# Nanobody edits against biogenesis of lysosome-related organelles complex 1 subunit 6

Target, biogenesis of lysosome-related organelles complex 1 subunit 6 from Nephila pilipes: MDSDCSDEDMSSSVNEVSAVLSRIRDFDVSNVDNEIDNLIHFDKCLEISENLDKFIEDINEFNLTNVDYLNKKALILELALKCSKRLNVLNHHELQQHLNHKDHELHLLKERLTAIENKLITAAEIQPINPTPKTNKIKRNKISPLKQQGKKAKLTNQSSPQLLSS

Starting nanobody, numbered sequentially along the chain: QVQLVESGGGSAQPGGSLRLSCAVSGSGYDVYAAGWFRQAPGKQRELVARIRGARGRTNYADSVKGRFTISRDNGWNTVYLQSNSLKPEDSAVYYCNVLVIDRTDGGVYLYWGQGTQVTVSS

Backbone model:
Amino acid sequence: MDSDCSDEDMSSSVNEVSAVLSRIRDFDVSNVDNEIDNLIHFDKCLEISENLDKFIEDINEFNLTNVDYLNKKALILELALKCSKRLNVLNHHELQQHLNHKDHELHLLKERLTAIENKLITAAEIQPINPTPKTNKIKRNKISPLKQQGKKAKLTNQSSPQLLSS
Amino acid sequence: QVQLVESGGGSAQPGGSLRLSCAVSGSGYDVYAAGWFRQAPGKQRELVARIRGARGRTNYADSVKGRFTISRDNGWNTVYLQSNSLKPEDSAVYYCNVLVIDRTDGGVYLYWGQGTQVTVSS
Repeated sequence: MDSDCSDEDMSSSVNEVSAVLSRIRDFDVSNVDNEIDNLIHFDKCLEISENLDKFIEDINEFNLTNVDYLNKKALILELALKCSKRLNVLNHHELQQHLNHKDHELHLLKERLTAIENKLITAAEIQPINPTPKTNKIKRNKISPLKQQGKKAKLTNQSSPQLLSS
Repeated sequence: QVQLVESGGGSAQPGGSLRLSCAVSGSGYDVYAAGWFRQAPGKQRELVARIRGARGRTNYADSVKGRFTISRDNGWNTVYLQSNSLKPEDSAVYYCNVLVIDRTDGGVYLYWGQGTQVTVSS
């Protein structure tokens, strides 16, 4: 007779628990410690941190009092702490790079706006002005050129600004 | 050595309830999991309910889901099976077991109780 299904379930449970205990015993602390020291990418560090946390959760399901097991658990907890500290460093570096990139983008946009404003000023200076005898002074320049000019906005047949620079 | 003693069995009418207890005694090990199994005459022993780990995760046979509840005290000194809405097909000898880890050698061992009879009249 094949074994009782209950007996096979219990053998499987013994094997599952034994495998987890072996995984704890055989965990290569030195290898993971070196890996953390060489991390330069936040997302890879986060992956390792999450794997260590998951492993610690599995370990915590066992209320073991064996000294060798407790010593290994302590080493694994130290790795998790080290990894969390490394995440902090990498996160700060990544945020600074984001700030630098945004600052650069803003600088480039301001240069483009200035160029567009200069084209508009030059175009206005070239076009003749009717009734020209009282050509008024040039364009309100004491104020920022960026002010909203409250006017209509409908320029029908100019299908778009002829600043076809676009 | 671990010793297990089941109690709380007996007779019930359909729809009734019984609370089975499994007293766990001994020293030198850490309990990881416990289970209740049952065996009716002429049938194979089957899992009824299991509880494992410090969080007390549970697993039930489909035939008892919603009717039976496995639990234990914080120290694993007693494991319970609250058996509600009993049916004649629940009649069987009920056995508890525990899965332990020896504190000295780290080995994993399984211990069984002697069983307690549950009889639900038809």

All structures and outcomes described here came from computation, and no affinity was measured.

## Loop contacts around target F62

Step 1 applied I101->V in the binder's CDR3, where the isoleucine lay against target L21, F62 and L64. The edit was predicted to be damaging, and the starting sequence remained the working design. No reliable pose emerged. Valine is one carbon shorter and may have left this hydrophobic patch underfilled.

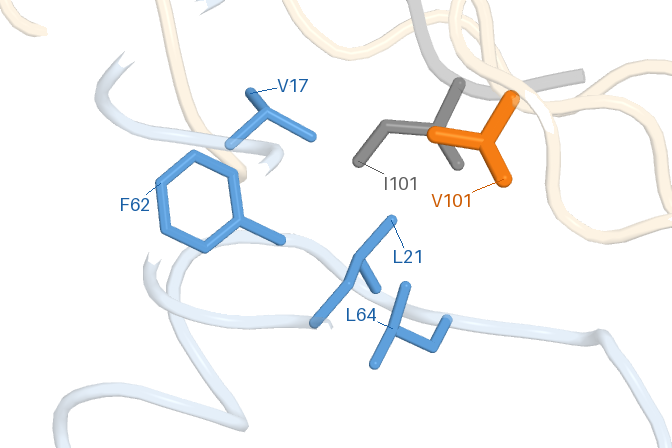
Binder edit I101->V with target V17, L21, F62 and L64, showing the old side chain in gray, the new one in orange and target residues in blue. These views use one predicted model apiece and draw its polar contacts as dashes; the discussion ignores those that don't recur across predictions.

Step 2 made R55->K in CDR2, replacing an arginine that formed a salt bridge with target E61. Lysine was predicted to be tolerated but was not adopted. It still rested against E61 without the salt bridge, suggesting that this ion pair contributed little.

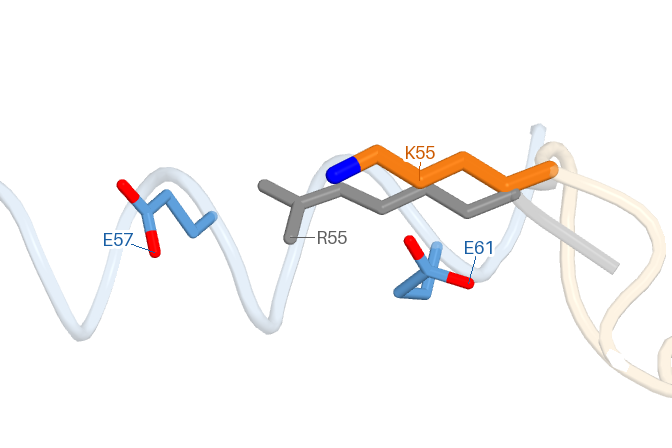
Binder edit R55->K with target E57 and E61.

Step 3 combined A54->K, I101->V and L110->D. In CDR2, A54 hydrogen-bonded through its backbone to target E61. In CDR3, I101 met the target's hydrophobic patch and L110 grazed target M10 and V14. The set was predicted to be damaging and was discarded. The complex could not be modelled with confidence. Since I101->V alone had done the same, little could be learned about the other edits.

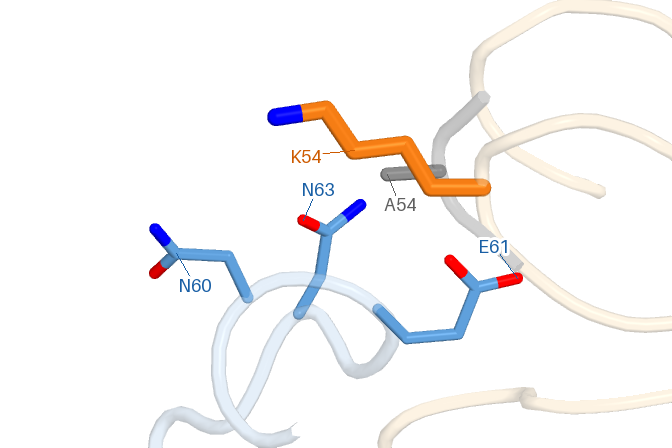
Binder edit A54->K with target N60, E61 and N63.

## The target loop from N60 to N66

Step 4 paired D30->N in CDR1 with T104->L in CDR3. D30 touched target L64 and hydrogen-bonded to the backbone of target T65, while T104 only brushed target N66. Predicted to be damaging, the pair was dropped. It gave no dependable pose, so contacts could not show which edit was responsible.

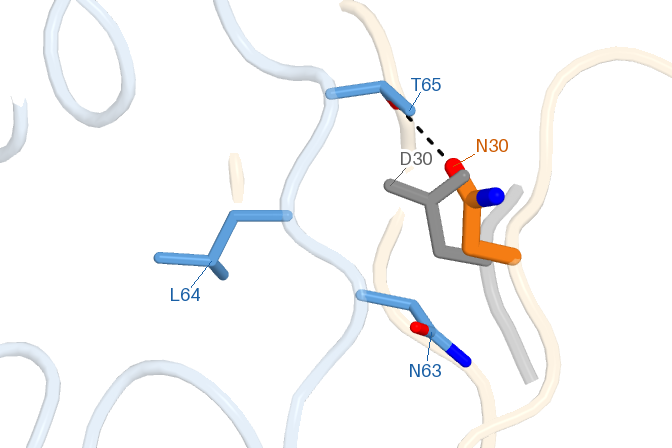
Binder edit D30->N with target N63, L64 and T65.

Step 5 introduced R103->I in CDR3. The arginine hydrogen-bonded to target T65 and, through its own backbone, to target N66. This edit was predicted to be advantageous and entered the working design. Isoleucine kept the backbone bond and settled against T65. A compact, branched side chain may have suited that surface better than a long, flexible, charged one.

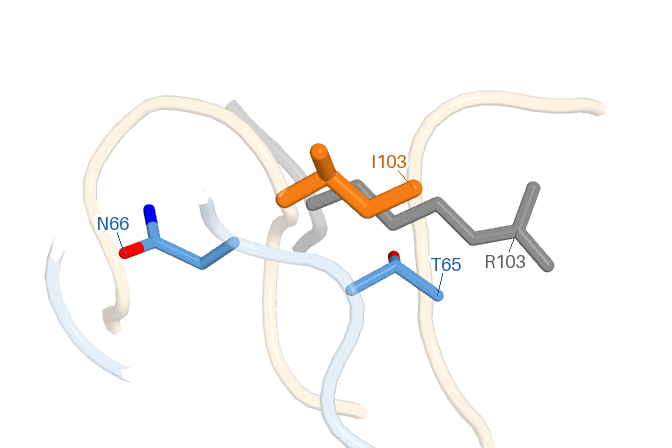
Binder edit R103->I with target T65 and N66.

Step 6 made A54->N, at the alanine that lay against target E61 and bonded to it through the main chain. Asparagine was predicted to be advantageous and was retained. It preserved those interactions and added hydrogen bonds to target N63 and the backbone of target N60. Binder R55 gained a backbone bond to E61, although binder I101 lost touch with target L64. The benefit probably came from a short polar side chain engaging the loop's exposed polar groups.

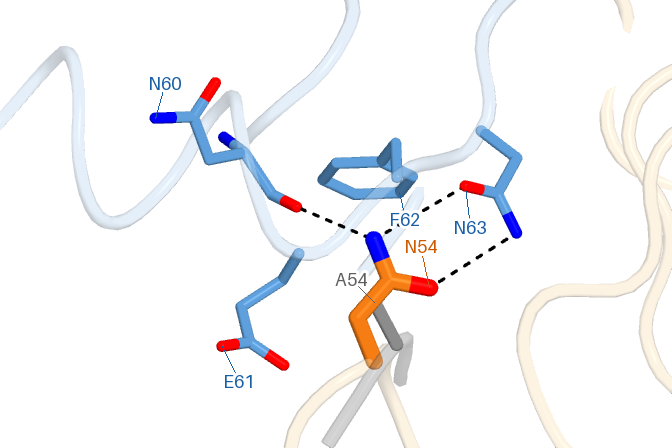
Binder edit A54->N with target N60, E61, F62 and N63.

## The target's N-terminal helix and neighbouring loops

Step 7 combined R57->S in CDR2 with D102->V and L110->I in CDR3. R57 had no persistent partner, D102 skimmed target N66, and L110 rested on target M10. The combination was predicted to be tolerated and was not carried forward. I110 reached target V14 as well as M10, while S57 and V102 made no stable contact. Binder I101 regained target L64, but binder G106 lost its backbone bond to target Y69, so small gains and losses may have cancelled.

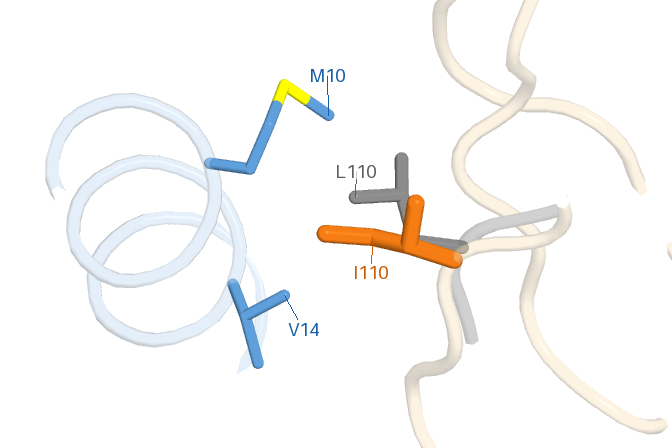
Binder edit L110->I with target M10 and V14.

Step 8 joined A33->G in CDR1 to V108->P in CDR3. A33 had no regular target contact, whereas V108 lay along target V14, V17 and S18. Together they were predicted to be advantageous, and both were kept. P108 instead met target L21, and G33 remained out of contact. Binder N97 picked up target M10, and binder I101 recovered target L64. Proline may have stiffened CDR3 in a useful shape, but its effect was not separated from that of glycine.

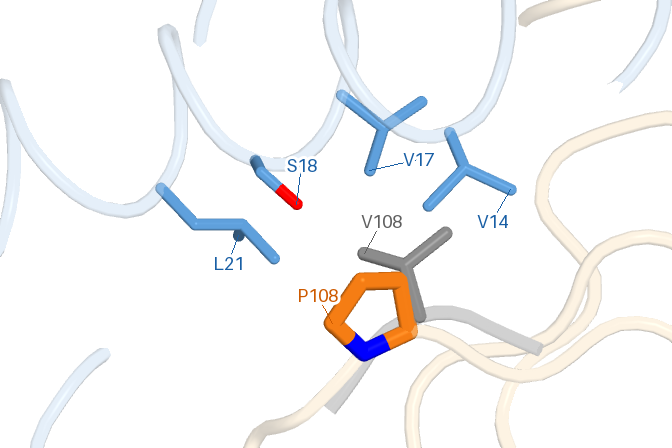
Binder edit V108->P with target V14, V17, S18 and L21.

Step 9 made Y32->I in CDR1 and N97->D in CDR3. The tyrosine spanned target V17, E61 and F62, and the asparagine touched target M10. The result was predicted to be severely damaging, and neither edit was kept. No credible pose was found. Plausible causes were the loss of a broad ring linking the target's helix and loop, a new negative charge near its acidic N-terminal region, or both.

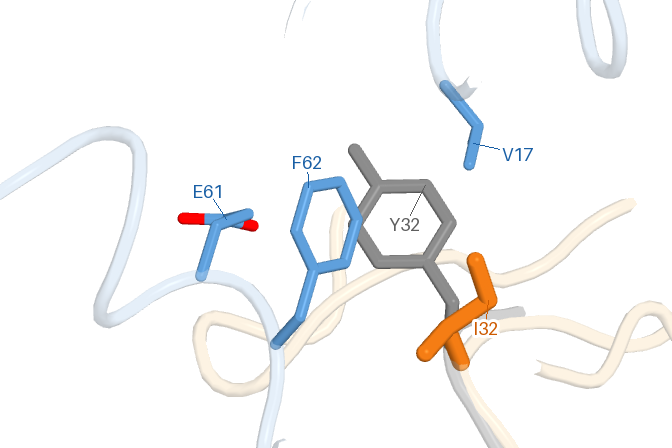
Binder edit Y32->I with target V17, E61 and F62.

## The CDR3 tip near target N66

Step 10 applied T104->E to a residue whose backbone hydrogen-bonded to target N66. Glutamate was predicted to be tolerated, leaving the working design unchanged. The bond persisted, and binder P108 gained contact with target V17. Because the bond came from the main chain, either side chain could presumably support it.

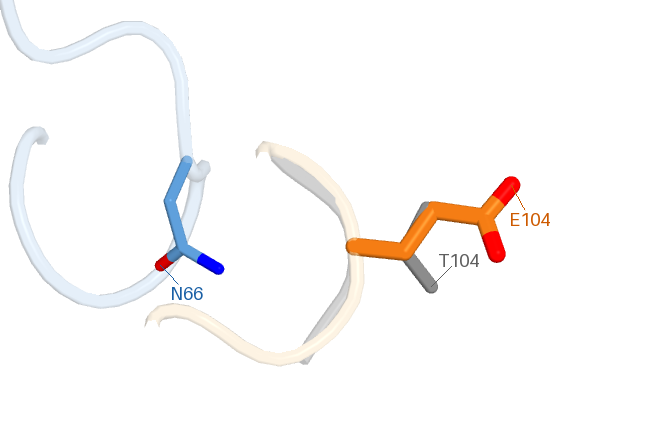
Binder edit T104->E with target N66.

Step 11 combined T104->E, G106->L and Y109->S, all in CDR3. The backbones of T104 and G106 bonded to target N66 and Y69, respectively, and Y109 had no lasting contact. The three edits were predicted to be advantageous and were adopted together. E104 kept its bond, L106 leaned on N66 in place of the Y69 bond, and S109 stayed clear of the target.

The pose also shifted. In the binder's framework, F37 met target E8 and D9, and R45 bonded to the E8 backbone. Binder D30, R50 and I103 lost contacts with target N63, S13 and T65, respectively. Since T104->E alone had been neutral, the gain probably required one or both of the other edits, perhaps acting through the new framework contacts.

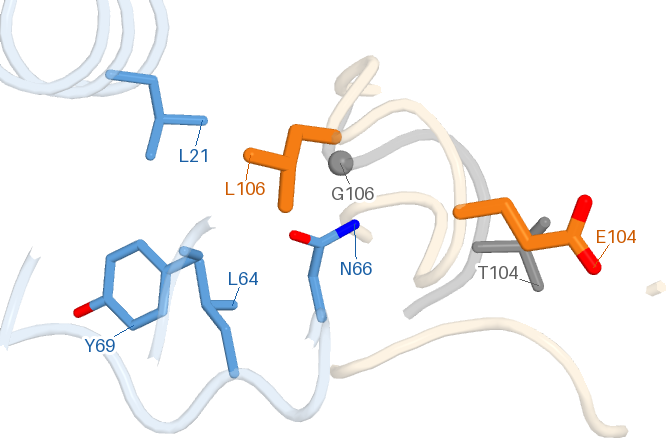
Binder edits G106->L and T104->E with target L21, L64, N66 and Y69.

## The target's N-terminal segment

Step 12 paired G33->L in CDR1 with N59->S in CDR2. G33 had only marginal contact with target M10, as did N59 with target M1, D2 and S3. The pair was predicted to be strongly damaging and was set aside. L33 pressed against M10, S59 had no steady partner, and the pose moved, separating binder F37 and R45 from target E8 and D9. Added bulk beside M10 may have displaced this segment.

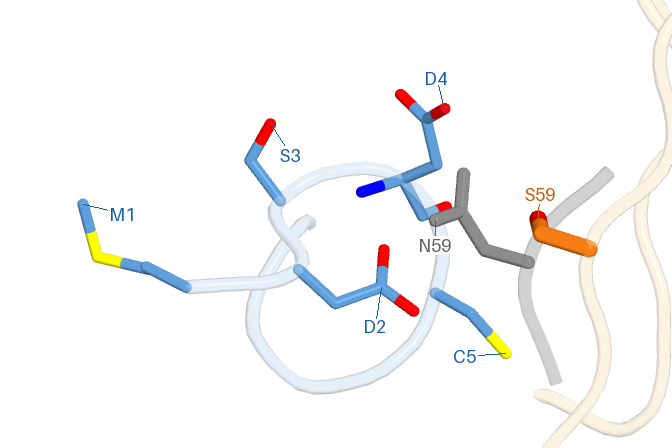
Binder edit N59->S with target M1, D2, S3, D4 and C5.

Step 13 brought together A34->P in CDR1 and L106->M and L110->I in CDR3. A34 grazed target M10, L106 touched target N66, and L110 covered target D9, M10, S11 and V14. These edits were predicted to be damaging and were not retained. P34 made no stable contact, M106 added target Y69, and I110 kept only M10 and V14.

In the altered pose, binder F37 and R45 traded target E8 and D9 for target S6 and D4, and binder R50 regained target S13. As in step 12, the decline accompanied loss of the framework's hold on E8 and D9, though no single edit could be blamed.

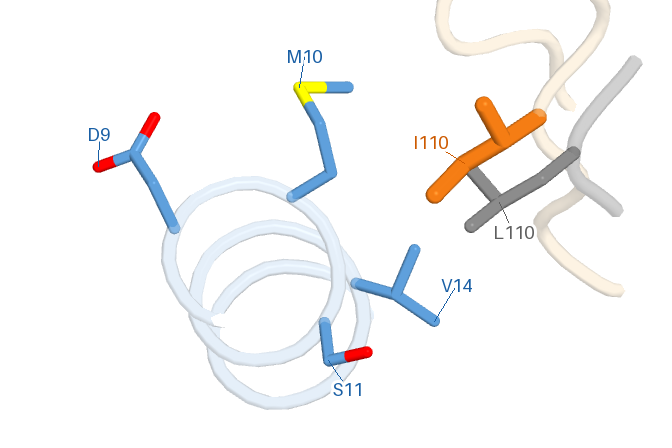
Binder edit L110->I with target D9, M10, S11 and V14.

## CDR1 and CDR2 contacts

Step 14 made D30->R in CDR1 and G53->L in CDR2. D30 lay against target L64 and T65, bonding to both the backbone and side chain of T65, while G53 just reached target E61. Predicted to be heavily damaging, the pair was rejected. The pose could no longer be assigned with confidence. Arginine cannot accept hydrogen bonds as aspartate does, and leucine may have crowded or strained CDR2, so either could have contributed.

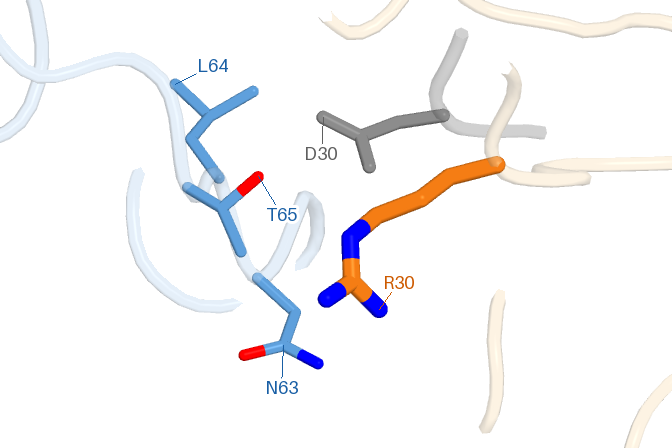
Binder edit D30->R with target N63, L64 and T65.

Step 15 applied N59->S alone, at the residue lightly touching target M1, D2 and S3. It was predicted to be tolerated and was not taken up. Serine only brushed D2, and binder R52 lost its salt bridge to target E16. This neutral result implicated G33->L, alone or in combination, in the damage at step 12.

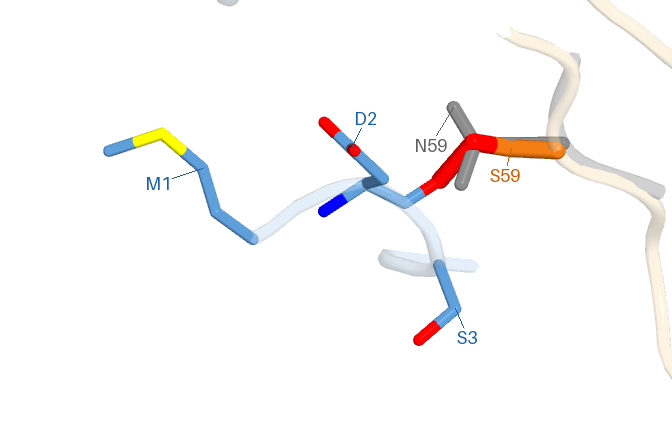
Binder edit N59->S with target M1, D2 and S3.

Step 16 combined Y32->R and N54->S. Y32 rested against target V17, E61 and F62, and N54 bonded to the target backbone from N60 to F62. The combination was predicted to be damaging, so the working design stood.

R32 bonded to the backbone of target F62 and N63 and touched F62 and L64, but left V17 and E61. S54 kept bonds to N60 and E61. Binder N97 and L106 gained target D9 and L21, respectively, while binder I101 lost L21 and F62. The new polar bonds apparently did not compensate for the disrupted hydrophobic cluster.

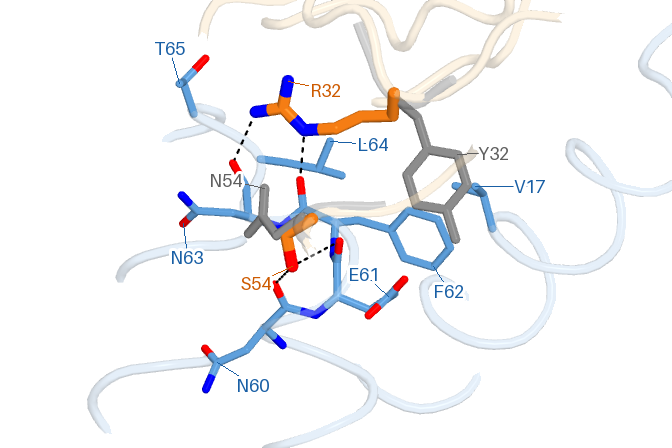
Binder edits N54->S and Y32->R with target V17, N60, E61, F62, N63, L64 and T65.

Step 17 made D30->Q, replacing the aspartate that touched target L64 and bonded to target T65. The exchange was predicted to be tolerated and was not incorporated. Glutamine preserved the L64 contact and T65 bonds and also bonded to the backbone of target N63. Binder P108 gained target V17, while binder R52 lost target E16. Hydrogen bonding therefore seemed more important here than negative charge.

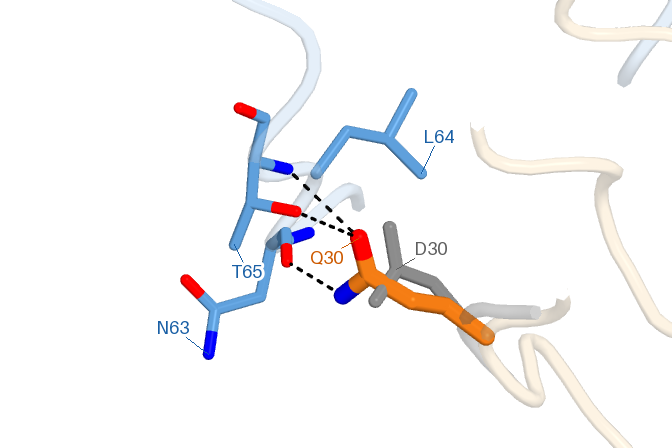
Binder edit D30->Q with target N63, L64 and T65.

Step 18 applied N54->S alone, at the asparagine bonded to the backbone of target N60, E61 and F62. Serine was predicted to be tolerated, and the working design kept asparagine. S54 maintained bonds to N60 and E61 but not F62, suggesting that a small hydroxyl group sufficed. This pointed to Y32->R as the likely source of the damage in step 16.

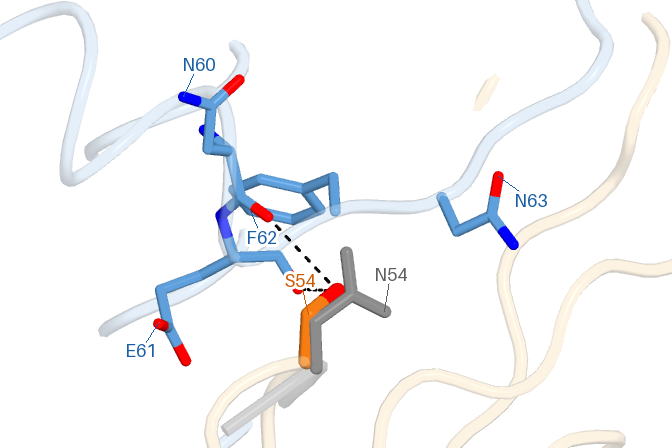
Binder edit N54->S with target N60, E61, F62 and N63.

## The complete interface

The best design was that of step 11, carrying A33->G, A54->N, R103->I, T104->E, G106->L, V108->P and Y109->S. It was predicted to be far better than the start, with a confidently modelled interface.

Final nanobody: QVQLVESGGGSAQPGGSLRLSCAVSGSGYDVYGAGWFRQAPGKQRELVARIRGNRGRTNYADSVKGRFTISRDNGWNTVYLQSNSLKPEDSAVYYCNVLVIDIEDLGPSLYWGQGTQVTVSS

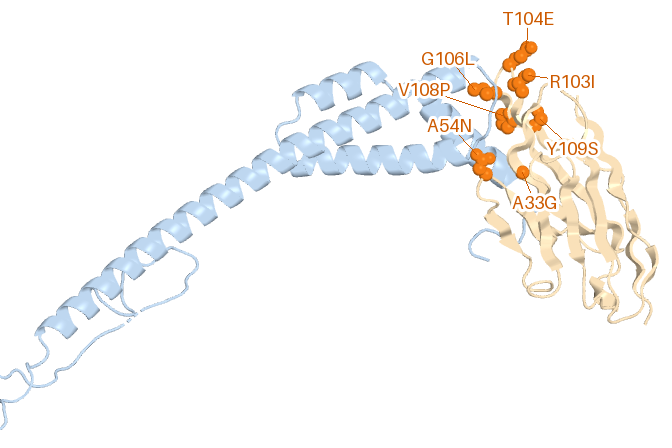
The whole final complex, with the target in pale blue, the binder in pale orange and side chains that differ from the start as orange spheres.

The predictions favored a hydrophobic centre, with binder Y32 and I101 covering the patch formed by target V17, L21, F62 and L64. Binder L99, P108 and L110 continued this surface along the target helix. Along the target's N60 to N66 loop, they favored hydrogen bonding: aspartate or glutamine at binder position 30, asparagine or serine at 54, and backbone bonds from 103 and 104. Isoleucine was preferred to arginine at 103.

The best model also held the acidic target segment from D7 to D9 against binder framework residues F37, R45, L47 and W112. Binder R50, R52, R55 and R57 formed salt bridges among target D7, E16 and E61, although those from R52 and R55 appeared individually dispensable.

The predictions argued against shortening binder I101 and, less directly, against replacing the ring at 32, adding bulk at 33 or pulling the framework away from target E8 and D9. Leucine at binder position 53, proline at 34 and aspartate at 97 appeared only in damaging combinations and remained suspect without being individually implicated.